Designing a minibinder against a putative pre-16S rRNA nuclease

A loop phenylalanine stands out in this site on the putative pre-16S rRNA nuclease of Blattabacterium. The starting design, a 75-residue minibinder, meets it with its first and third helices, and the first also runs along the target's helices. All structures and outcomes here come from modelling and have not been checked by experiment.

Target sequence, possibly a single domain: MAKILGIDYGKIITGLSITDVKQIFAFGLNAIPTKNLMNFLEYFLVYEKIEKIVVGLPKKLNNQKEILIESEIQKFINKFQMKYPKIIIERLDERFTSKMAFDTMIKLGLKKKKRRKKVILNQISATIILQSYLTKKEKKINNS

Starting binder: DEARRLFRIAFKRTYRLLKKLARRYRNSGDPKIVKLVEKFEKLEEKYEKMDGDSEELLELMNEIIKVAEELAELI

This is the structural model for those sequences.
């Protein structure tokens, strides 16, 4: 098996998470500027074998900002798939989990000055996305 | 507050799974695995006794996550 990467795509900051090789646990990996996401992945994939990337859905698709974010996600996915066509990209619909993390980041960002905590929060959101994916994957196997 | 709540949700999912694996591998023939399980059991005991939200609790949770990382590489 190879590792699975989780992505919580944000307008400015993107959170990343990763599994172990046996896809048992999901761990926080990093939080990076979204503009650097493709460059980060190009360096990361040199020495990490990834079979799948799970990208979360935006908080709500009926909000104009979330529609614009989803458009940016699709552009990223298209660009990434052109370069790495063998890596599977899946979407995870955990809008309520992403909503809670997003709302918390806005409140903390407004008051905040704990920039370390913002980075950790982005990683937490990506970790939860990947944990939810692994749980759903396990249930599919058991039901088959 | 919500950030801490989300971190605890993610941690508890990892913790629950690690507890299950520790029970499964407690009697492993691999001494590296047994040593990690014993390390987890000491951290587990401390974690179960701690209350509230402290920097000590956060450090302990991160130590437990690191054990999960190490165990996954060996099993």

Every replacement is made in the binder. Each mutant is built from, and compared with, the working design, meaning the best one so far.

1. What does L to I at position 6 do? This first-helix leucine rests against target M100 and I128. The mutant comes out far behind in the prediction and is dropped. It has no reliable placement on the target, so its contacts cannot be read. Branching next to the backbone may fit poorly here.

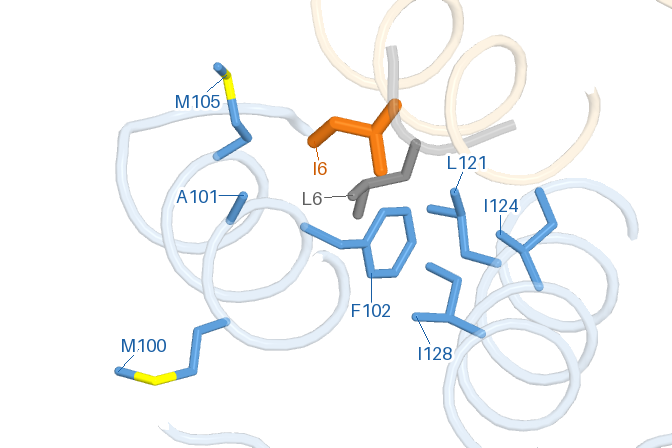
L to I at position 6 near target M100, L121, I124 and I128, with the old side chain gray, the new one orange and target residues blue. Throughout, dashed lines are the polar contacts of just the one model drawn; the text counts only contacts that most of the models share.

2. How does A to M at position 10 fare? The alanine touches target I128, and its backbone hydrogen-bonds to Q131. The prediction puts this mutant ahead, and it becomes the working design. Methionine keeps both interactions and also reaches target T127. That extra packing may help, at least in the present sequence.

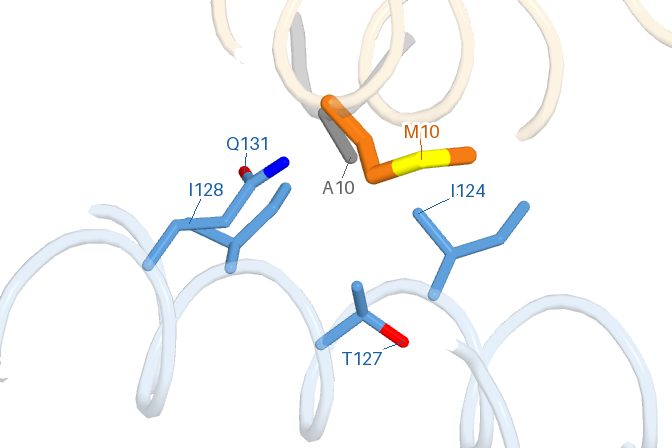
A to M at position 10, with target I124, T127, I128 and Q131.

3. What follows from R to V at position 5? This first-helix arginine has no lasting contact with the target. The mutant comes out ahead in the prediction and is carried forward. The binder shifts, valine settles against target A101, T104 and M105, and binder L6 gains contact with A101. A compact nonpolar group probably suits this largely hydrophobic patch better than a long charged one.

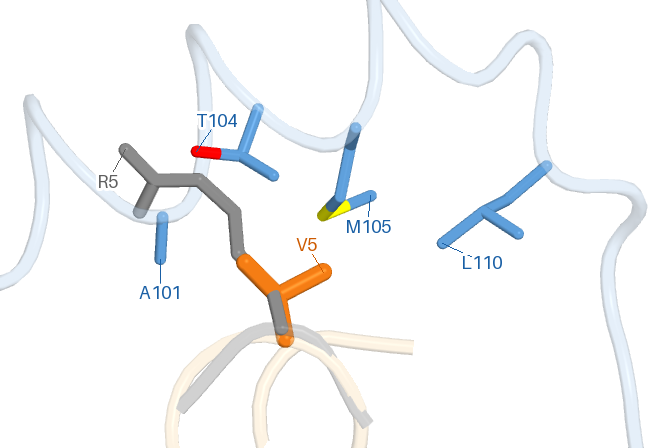
R to V at position 5 near target A101, T104 and M105, with the old binder overlaid on the new pose.

4. What about I to V at position 9? The isoleucine lies against target M100, A101 and I128. The prediction is about level, so the working design stands. Valine only grazes I128, which suggests that the lost packing is not decisive.

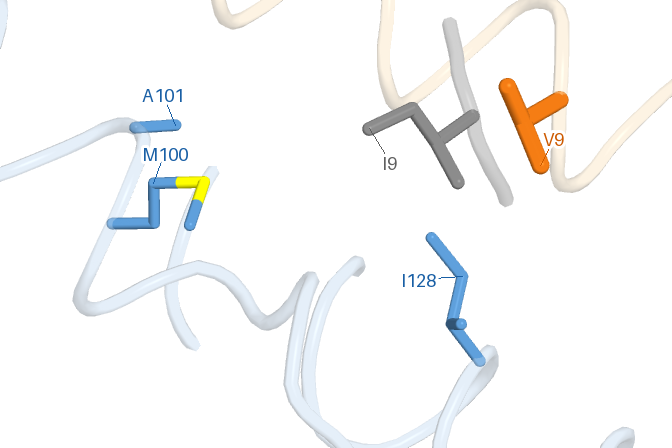
I to V at position 9, with target M100, A101 and I128.

5. What happens with A to P at position 68? This third-helix alanine touches target F25 and F27. The mutant falls behind in the prediction and is set aside. Proline still meets both rings, and the binder gains contact from M10 to target I124 and a salt bridge from R13 to target E94. However, binder T14 loses its packing against F25. Proline lacks a backbone NH and may distort the helix.

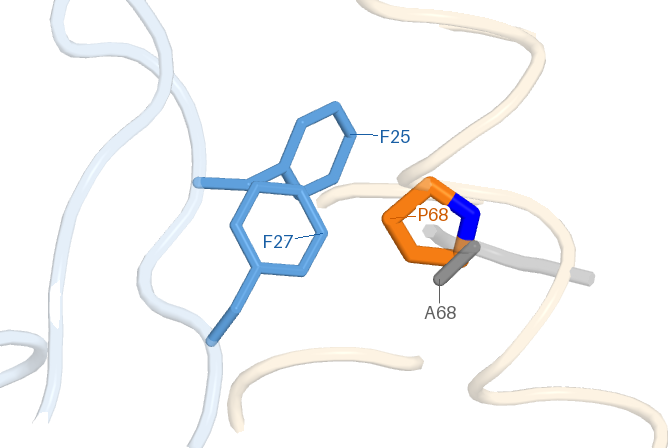
A to P at position 68, with target F25 and F27.

6. How does L to K at position 17 turn out? This first-helix leucine contacts target I24 and F25. Lysine comes out ahead in the prediction and joins the working design. It keeps both contacts and hydrogen-bonds to the backbone of I24. The likely advantage is a carbon chain that packs like leucine's, tipped by an amine that can satisfy a loop carbonyl.

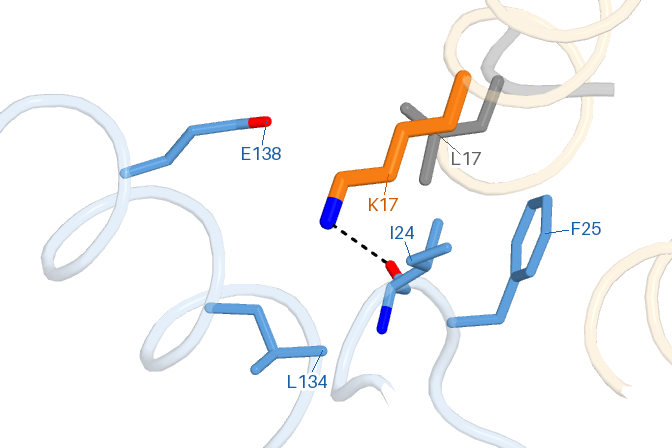
L to K at position 17, with target I24, F25, L134 and E138.

7. What comes of I to L at position 75? The binder's last residue leans on target I24. The two come out about even in the prediction, and isoleucine stays. Leucine keeps that contact and makes a backbone hydrogen bond to target K22, while binder V5 loses target M105. The chain end seems to accept either shape.

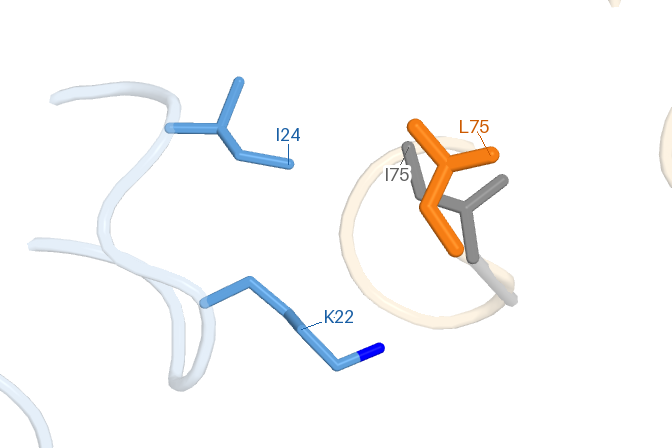
I to L at position 75, with target K22 and I24.

8. What is the effect of A to V at position 3? The alanine, early in the first helix, touches target L121. The prediction hardly moves, and the replacement is not kept. Valine also reaches target K117 and I120, but binder V5 loses target M105, so gain and loss may cancel.

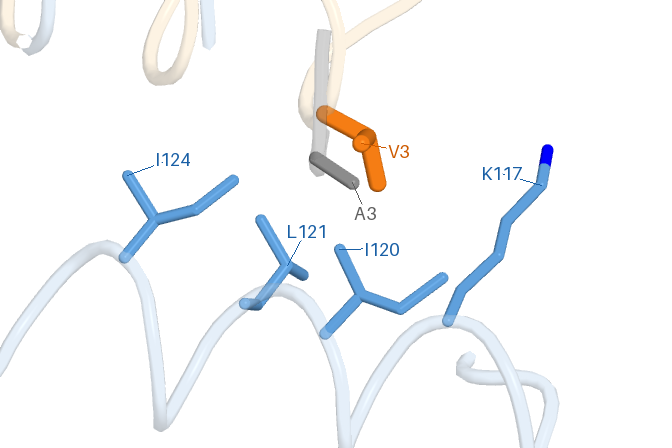
A to V at position 3, with target K117, I120, L121 and I124.

9. Where does A to G at position 72 lead? This third-helix alanine sits against target D20 and F25. The mutant comes out behind in the prediction, so alanine remains. Glycine merely brushes D20, K22 and F25, and binder L6 loses target L121. Removing the methyl group probably leaves a gap and loosens the helix.

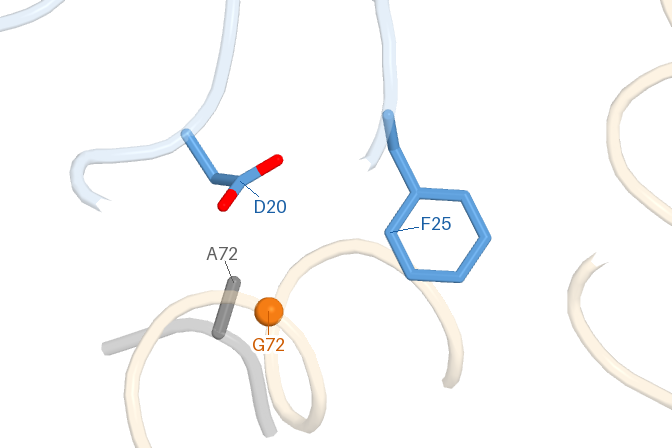
A to G at position 72, with target D20 and F25.

10. How about L to F at position 74? The leucine, at the end of the third helix, only skims target K22. The result is a near tie in the prediction, and leucine stays. The ring makes the same faint contact, while binder I9 loses target A101. This position appears too peripheral for bulk to help.

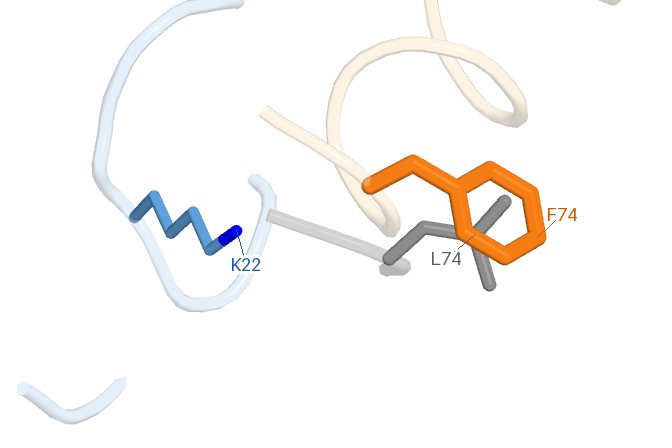
L to F at position 74, with target K22.

11. What does M to A at position 10 do? The methionine now contacts target T127, I128 and Q131, with a backbone hydrogen bond to Q131. The mutant comes out about level in the prediction, and methionine is retained. Alanine keeps only the hydrogen bond, and binder A3 loses target L121. Methionine's earlier advantage may have faded with the replacements at positions 5 and 17, though the contacts do not show why.

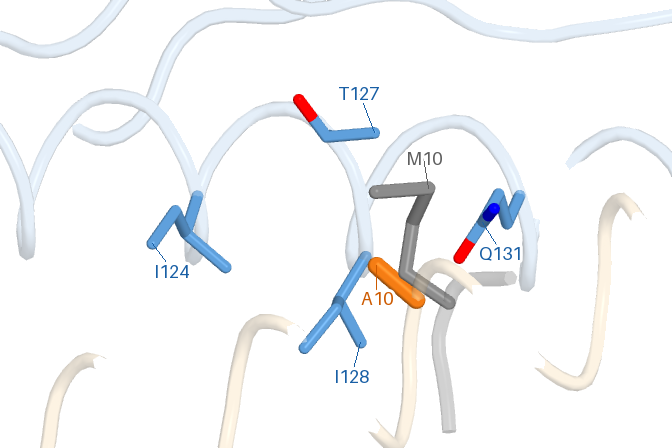
M to A at position 10, with target I124, T127, I128 and Q131.

12. How does E to Y at position 69 compare? This third-helix glutamate lies against target F27. Neither pulls ahead in the prediction, so the working design is unchanged. Tyrosine also meets F27, and binder I9 trades target A101 for M100. An aromatic partner seems to add little here.

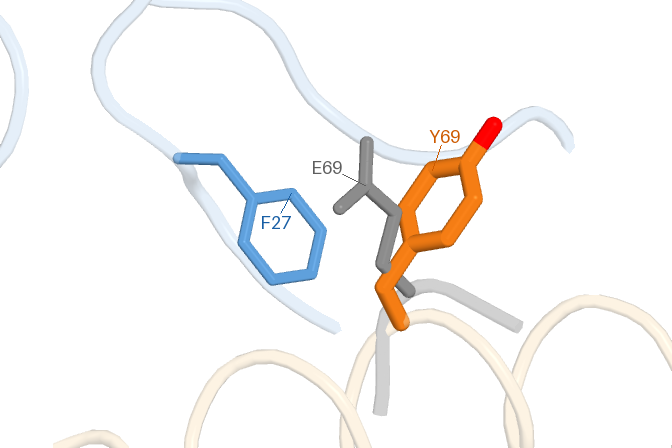
E to Y at position 69, with target F27.

13. And I to Y at position 65? The isoleucine, a helical turn earlier, also contacts target F27. This mutant lands behind in the prediction and is discarded. Tyrosine keeps F27 and hydrogen-bonds to the backbone of target G28. Binder A72 gains F27, but binder I75 loses target I24. The larger ring may nudge the helix out of place.

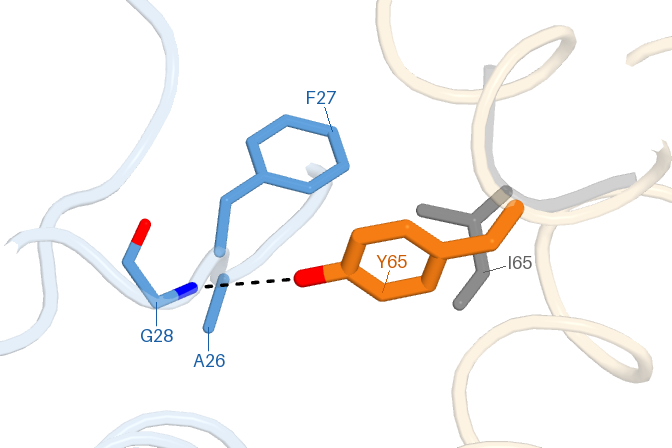
I to Y at position 65, with target A26, F27 and G28.

14. What results from K to P at position 17? The lysine touches target I24 and F25 and hydrogen-bonds to the I24 backbone. The prediction leaves this mutant far behind, and lysine stays. No trustworthy arrangement of the complex emerges. Proline cannot donate that bond and probably kinks the first helix.

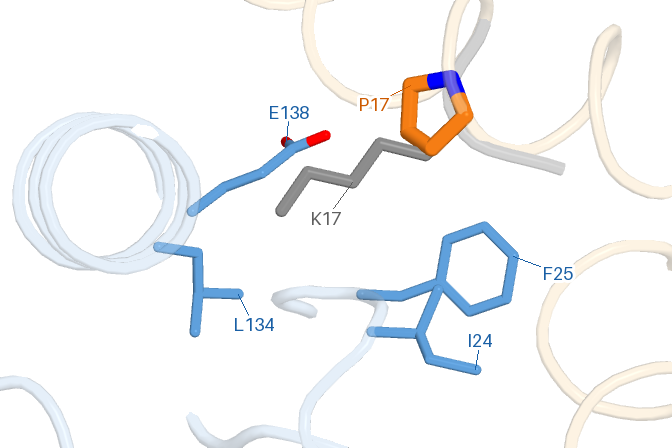
K to P at position 17, with target I24, F25, L134 and E138.

15. What about E to D at position 2? This first-helix glutamate contacts target M105 and L121 and forms a salt bridge with R115. The predicted standing is much the same, and glutamate is kept. The shorter aspartate retains only L121. Binder V5 also loses target M105, and binder L6 and I9 lose target A101. The contacts do not explain why this costs so little.

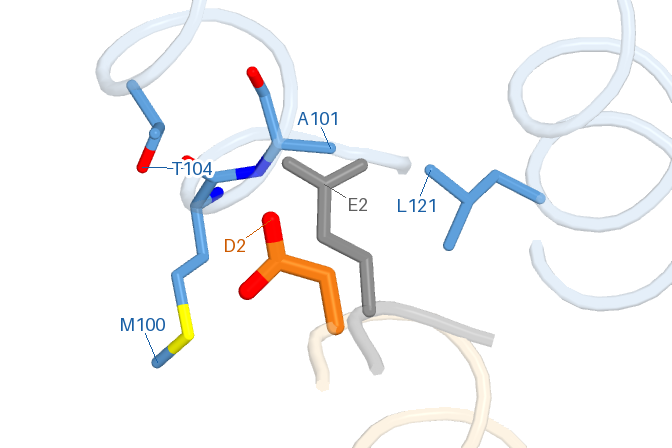
E to D at position 2 near target M100, A101, T104 and L121, with the old binder overlaid on the new pose.

16. How does E to L at position 2 fare? It replaces the same glutamate, with its contacts to target M105, L121 and R115. The mutant finishes about even in the prediction and is not adopted. Leucine keeps M105 and L121 without the salt bridge. Together with the aspartate result, this suggests that the bridge is dispensable.

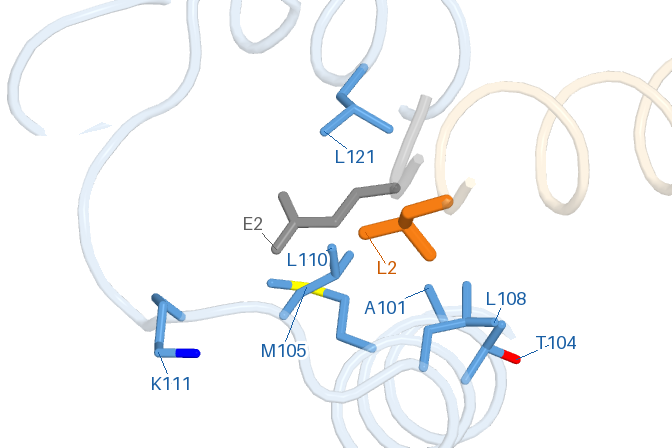
E to L at position 2, with target T104, M105, L108 and L121.

The best design carries A to M at position 10, R to V at position 5 and L to K at position 17. It comes out far ahead of the start in the prediction, with a confidently modelled interface.

Final binder: DEARVLFRIMFKRTYRKLKKLARRYRNSGDPKIVKLVEKFEKLEEKYEKMDGDSEELLELMNEIIKVAEELAELI

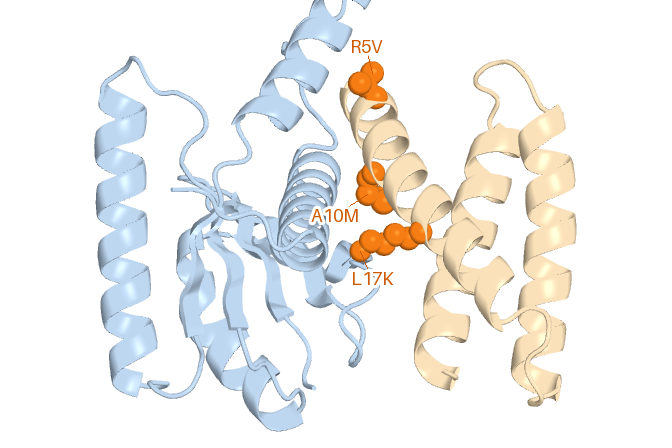
The final complex, with the target pale blue, the binder pale orange and side chains that differ from the start as orange spheres.

Along the target's helices, the predictions favor a compact nonpolar residue at binder position 5, facing T104 and M105, and leucine at position 6, among A101, L121, I124 and I128. Position 10 holds a backbone hydrogen bond to target Q131, with methionine helping early but alanine later doing as well. Binder R13 and T14 add hydrogen bonds nearby, though neither is varied.

Around target F25 and F27, the predictions favor lysine at position 17, which both packs and bonds to the target loop, along with isoleucine at 65 and alanines at 68 and 72. Binder L18 and L21, also untested, help cover F25. Positions 2, 3, 9, 69, 74 and 75 tolerate the replacements tried. The predictions argue against isoleucine at 6, proline at 17 or 68, tyrosine at 65 and glycine at 72.